Shaping a minibinder against the ribosomal silencing factor RsfS

The target, RsfS from Gammaproteobacteria: MDHQQLKAFVIEKVEDLKGRDIIDLDVAEKSSVTETMLICSGNSKRHVISIAENVVVEAKQAGTAPLSIEGRETGDWVLVDLGDVVLHVMQDEARDFYQLEKLWG

The starting 79-residue binder: PSAAEILIEWIEEKPGGSKVALIVARKALLRVHSEFVDENKGSSKYEEILSKYKYTKENINSFTMEDLLETAYWIKEKQ

Predicted structure:
């Protein structure tokens, strides 16, 4: 699965479980970094975890198992690292506090 | 502001022990440092900056938030 296919795949799986406010931050720079950061919102800790776990399950079934998953223990912010794409699923409070867009934008 | 300055501000404004935040800060520092290496190709500082980057990359998984700040400040001061 190439970079654009992987991005579209993850967005589709987030949308399937009604993840909100999906944005992408392409970090392709002059230095040849080609990582995409995807950020979306969930309505509750359970919803955040469900979105992230669905992406993990579907990615494994598609033959692109995640490198890591972090934060599922708390559910306010779950990170799914797929290599070329890194997905952040966050509750609104965590998303507003951390403002990842500033860091990567 | 430079990428190093943005990272410094992000870490300093978001105090706390989140494991995910630490992982994100580590990824961000590696990117900032890698870009700094590229920016300095051909300069008299290149070998020093490259050597520091290799150390950072080798040890990134043991870096605390304090270690990340120290390295980001080092980059800022070298610019």

The site spans a strand surface carrying the target's E70, W77, L79 and D81, and a helical stretch from F97 to W104. The binder's first helix and following loop face that stretch, while its second helix crosses the strands. All structures and binding effects here are computed predictions, not measurements.

With L7P+E13Q+R31K, the complex is likely far looser than with the starting design. No reliable pose emerges. Binder R31 originally rests against the target's V27 and W104, whereas L7 and E13 only graze the target. Proline may disrupt the first helix, but the swaps cannot be judged separately.

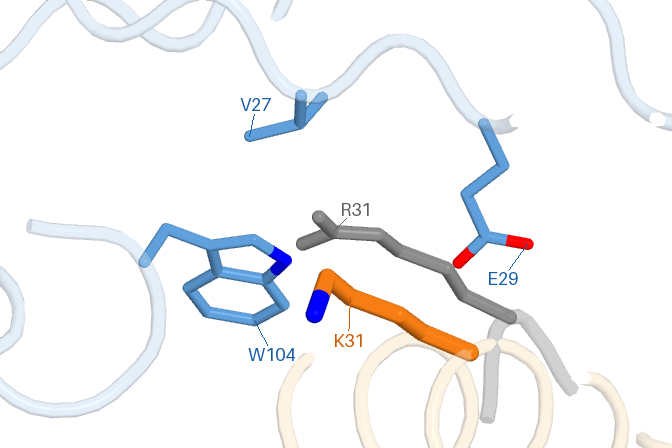
R31K near the target's V27, E29 and W104, with the old side chain gray, the new one orange and target residues blue. These views use one predicted model apiece and draw its polar contacts as dashes; only those that persist from model to model count as bonds in the text.

The K27R+A28V form is predicted to grip the target more tightly, and becomes the best design so far. On the second helix, arginine keeps the salt bridge to the target's D81 and adds packing against it. Valine nestles against the target's L103 and W104, which alanine scarcely reaches, plausibly filling a hydrophobic gap. Both swaps carry forward.

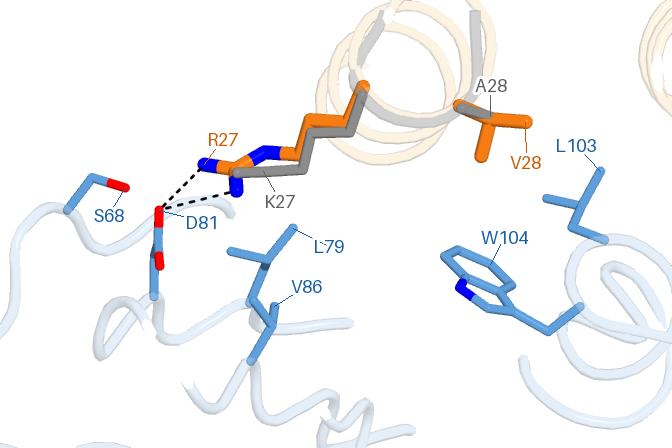
K27R+A28V near the target's D81, L103 and W104.

Once V20L+M65K is in the sequence, predicted affinity is lower. Leucine meets the same target residues as valine, E70, W77 and L79, and binder position 65 has no lasting contact either way. The contacts do not explain the decline.

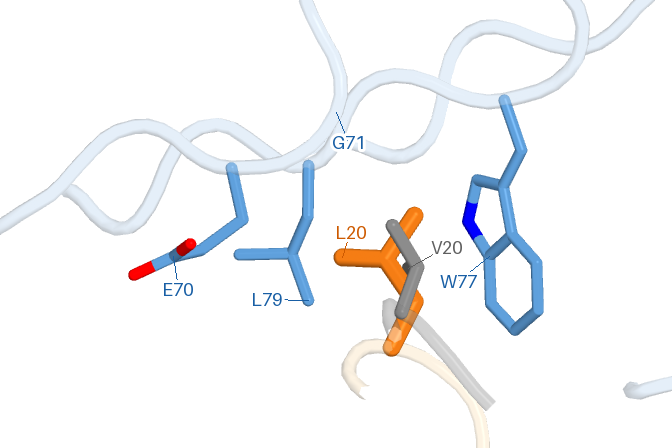
V20L beside the target's E70, W77 and L79.

S18A+R31M may render the binder far less potent than the best design so far. Alanine settles the loop against the target's W77 and Y98, but methionine loses arginine's hydrogen bond to the target's L103 backbone and only brushes W104. Binder R27 also loses its bridge to D81. These polar losses may outweigh the added packing.

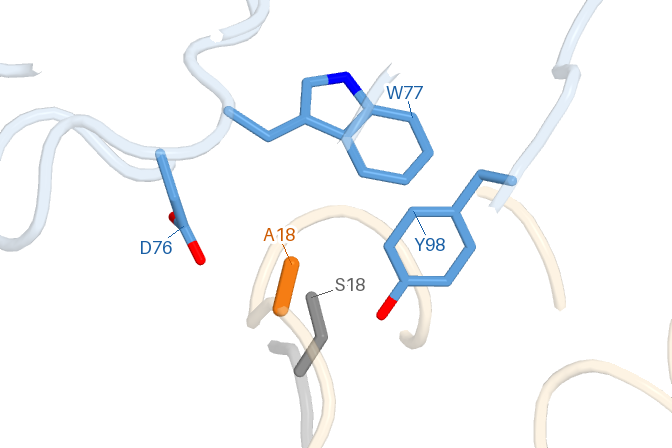
S18A beside the target's D76, W77 and Y98.

For V20K+R31Y, the computed verdict is strongly destabilizing for binding. Lysine keeps valine's neighbors but brings a charge to the target's nonpolar W77 and L79. Tyrosine lies against the target's W104 without arginine's backbone hydrogen bond. Binder W10 and A21 also stop packing against Y98.

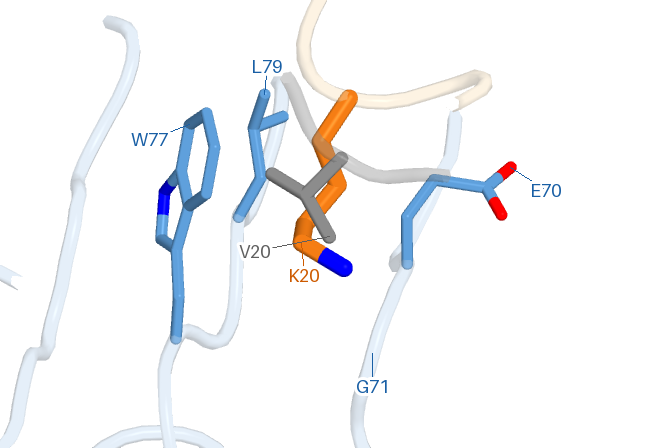
V20K beside the target's E70, W77 and L79.

K14R+S18F is a predicted regression from the best design so far. Lysine in this loop packs against the target's F97 and Y98 and hydrogen-bonds to the F97 backbone. Arginine adds bonds to Y98 and Q99, and phenylalanine covers the target's D76, W77 and Y98. Yet arginine also approaches the target's K102, and repulsion between like charges may offset the gains.

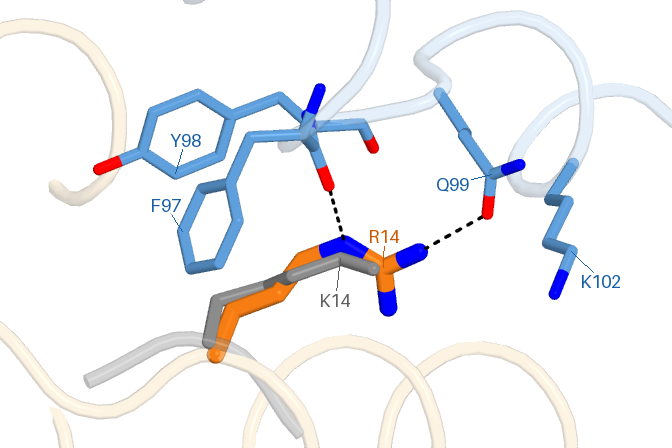
K14R near the target's F97, Y98, Q99 and K102.

The complex bearing K14L+V20F is likely much looser than that of the best design so far. Leucine retains contact with the target's Y98, but its side chain cannot hydrogen-bond, and F97 is lost. Phenylalanine trades the target's L79 for G71, and binder A21 leaves W77 and Y98, suggesting that the ring is too bulky.

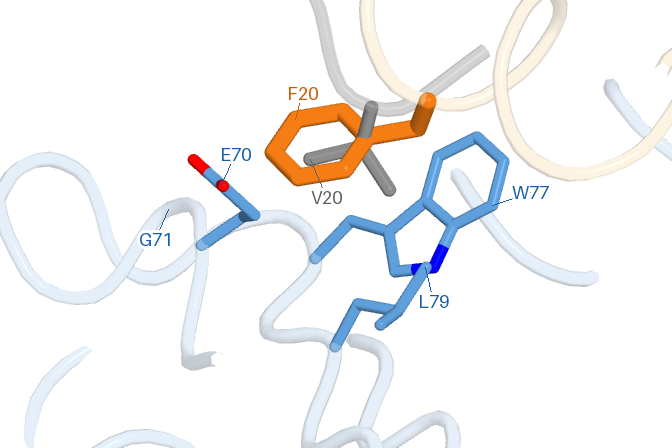
V20F among the target's E70, G71, W77 and L79.

The G17D+K54L+F63Y mutant is expected to grip about as tightly as the best design so far, and is not kept. None of these binder positions holds a steady contact before or after, which probably explains the tolerance.

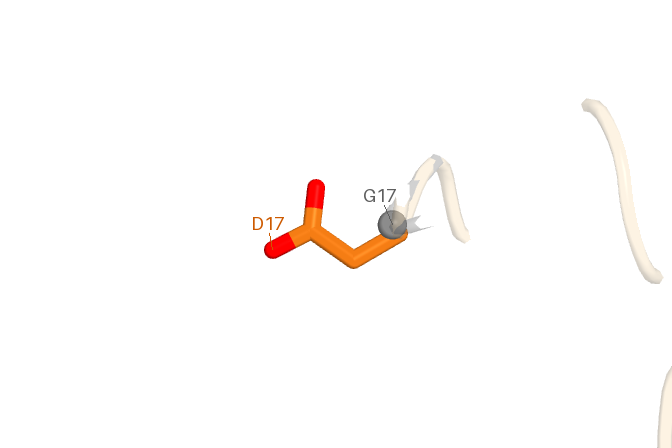
G17D, with no target residue close enough to be drawn.

With E9W+K14Y+R27N in the sequence, predicted affinity is far lower. Tryptophan finds a new contact with the target's F97, but tyrosine gives up lysine's hold on that residue and keeps only Y98. Asparagine, short and neutral, loses the bridge to the target's D81. Added aromatic surface apparently cannot replace these polar links.

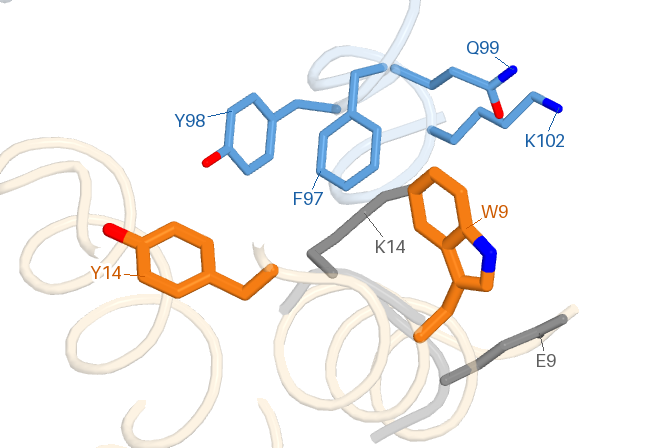
K14Y+E9W near the target's F97, Y98 and K102.

E35K+E39S likely leaves the binder about as potent as the best design so far, and is not adopted. Both swaps lie late in the second helix, at the fringe of the site. Lysine just reaches the target's E29, while serine gives up a glancing contact with its K30.

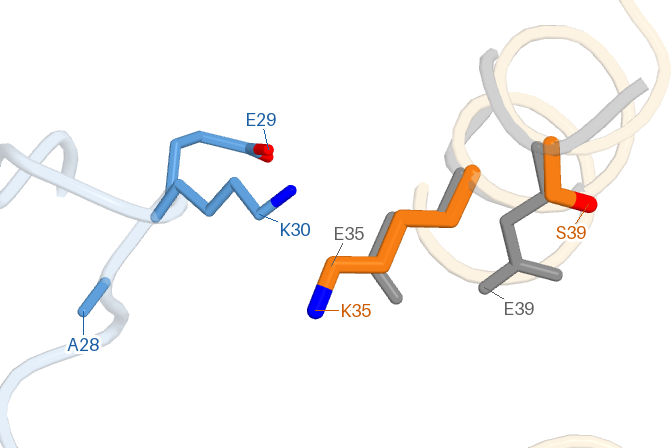
E35K+E39S near the target's A28, E29 and K30.

W10L+K14W+R31A is predicted to destabilize binding severely. No dependable pose remains. Binder W10, K14 and R31 hydrogen-bond to the target backbone at Y98, F97 and L103, respectively, so replacing them together plausibly loosens both ends of the interface.

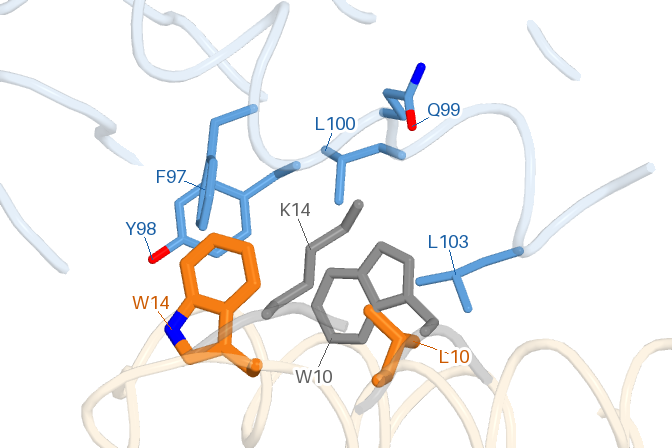
W10L+K14W laid onto the earlier design's pose, near the target's F97, Y98 and L103.

W10F+K14Y marks a large predicted step back from the best design so far. Phenylalanine preserves packing against the target's Y98 and L103 but lacks tryptophan's ring NH, and the hydrogen bond to Y98 disappears. Tyrosine makes no lasting contact where lysine held F97 and Y98. Either loss could matter.

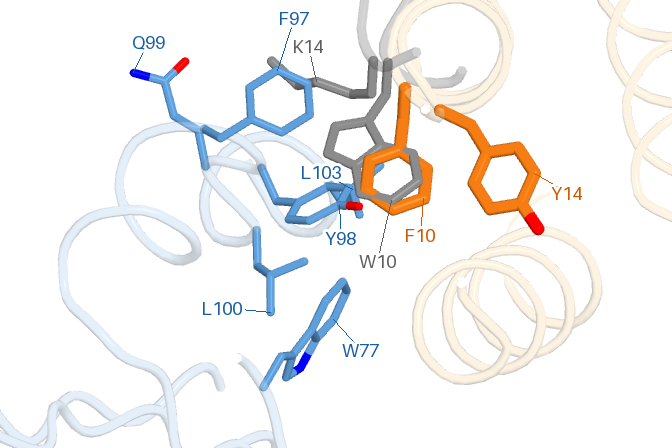
W10F+K14Y near the target's F97, Y98 and L103.

The complex bearing V20I+I23R+E35Q is likely tighter, making this the best design so far. Isoleucine keeps valine's contacts and adds the target's V78. At binder position 23, simple packing against the target's E70 gives way to salt bridges with E70 and D81, a hydrogen bond to S68 and packing on L79. Binder R27 trades its D81 bridge for one with the target's E35, also touching E29 and bonding to the V27 backbone. Binder Q35 makes no steady contact. Better charge pairing is a plausible cause, though no swap is isolated, and all three carry forward.

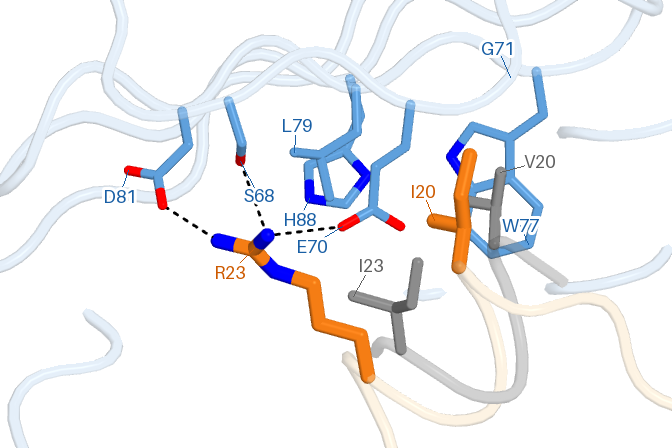
V20I+I23R among the target's S68, E70, W77, L79 and D81.

The K19R+R27L+Y53P form is predicted to grip far less tightly than this design. It adopts a different pose. Leucine touches the target's E35 and M37 but cannot keep arginine's salt bridge or backbone bond. Proline removes tyrosine's hydrogen bond to the target's E29 and may distort the third helix. R19 loses lysine's faint contact with E70.

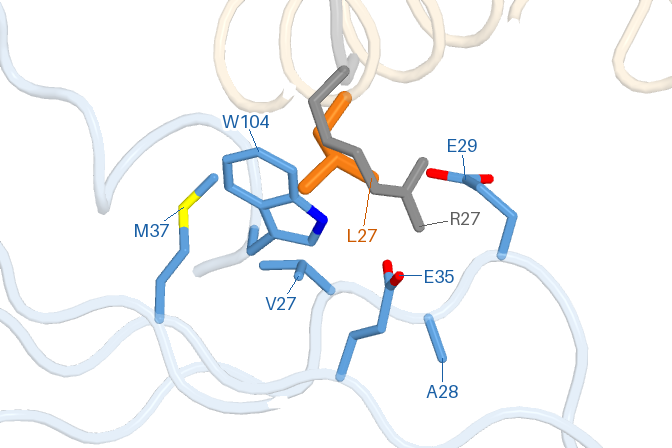
R27L near the target's V27, E29, E35 and M37.

Once W10E+A21L is introduced, expected affinity is much lower. The complex has no reliable pose. Glutamate puts a charge where tryptophan packed against the target's Y98 and L103, and leucine may crowd the target's W77, against which alanine fits.

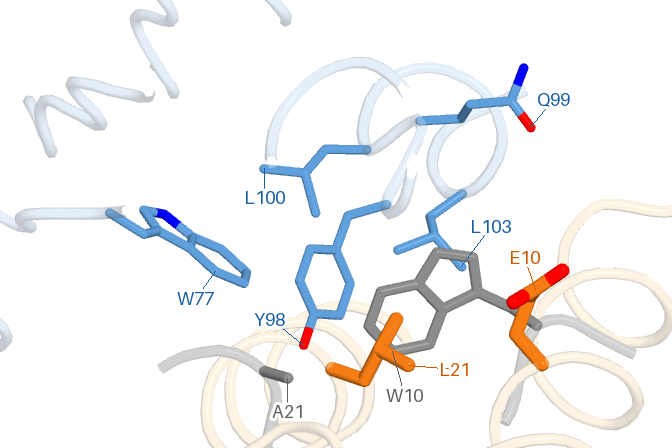
W10E+A21L laid onto the earlier design's pose, near the target's W77, Y98 and L103.

A21N+R23K+V28F may make the binder far less potent than the best design so far. Asparagine only skims the target's W77, where alanine packed. Lysine keeps the target's S68, L79 and D81 but loses the E70 bridge, which arginine's broader charged group could span. Phenylalanine still meets the target's L103 and W104, but the pose shifts, perhaps to accommodate its bulk.

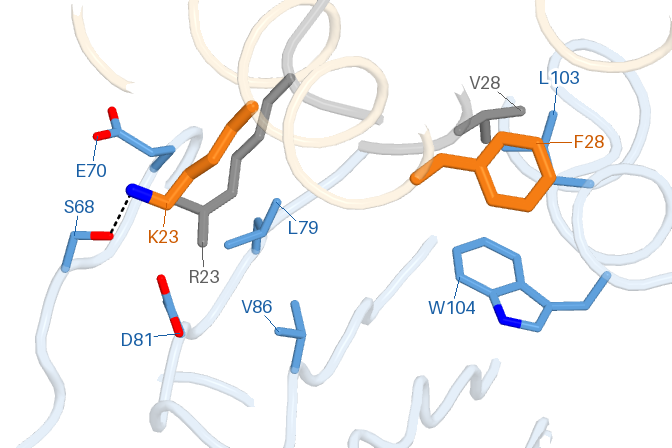
R23K+V28F near the target's E70, D81, L103 and W104.

The best design overall carries V20I+I23R+K27R+A28V+E35Q. It is predicted to bind far better than the start, through a confidently modelled interface.

Its sequence: PSAAEILIEWIEEKPGGSKIALRVARRVLLRVHSQFVDENKGSSKYEEILSKYKYTKENINSFTMEDLLETAYWIKEKQ

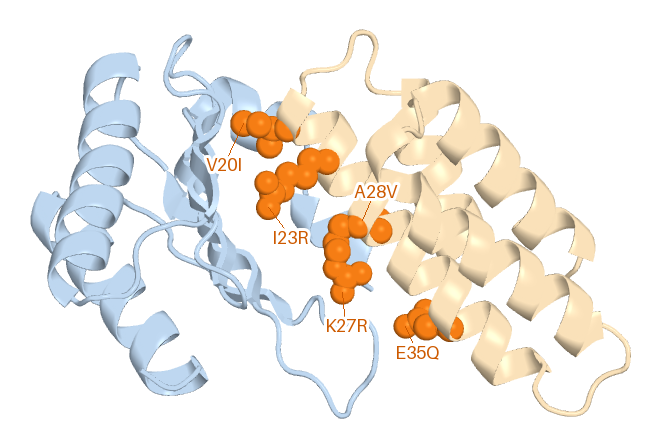
The final complex, with the target pale blue, the binder pale orange and the side chains that differ from the start as orange spheres.

The predictions favor a compact hydrophobic center ringed by hydrogen bonds and salt bridges, although the grouped swaps leave each position's share uncertain. At binder position 20, a beta-branched side chain such as isoleucine suits the target's W77 and L79. Small A21 and V24 lie against W77, and V28 fits L103 and W104. Binder W10 and K14 combine packing with hydrogen bonds to the target backbone at Y98 and F97.

Arginine is favored at binder position 23 for the target's E70 and D81, at 27 for its E35, and at 31 for the backbone at D26, A28 and W104. Binder Y53 and K57 add polar links to the target's E29. The predictions argue against leucine, lysine or phenylalanine at binder position 20, larger side chains at 21, prolines within helices, and replacing W10, K14 or the interface arginines, even when new contacts appear in exchange.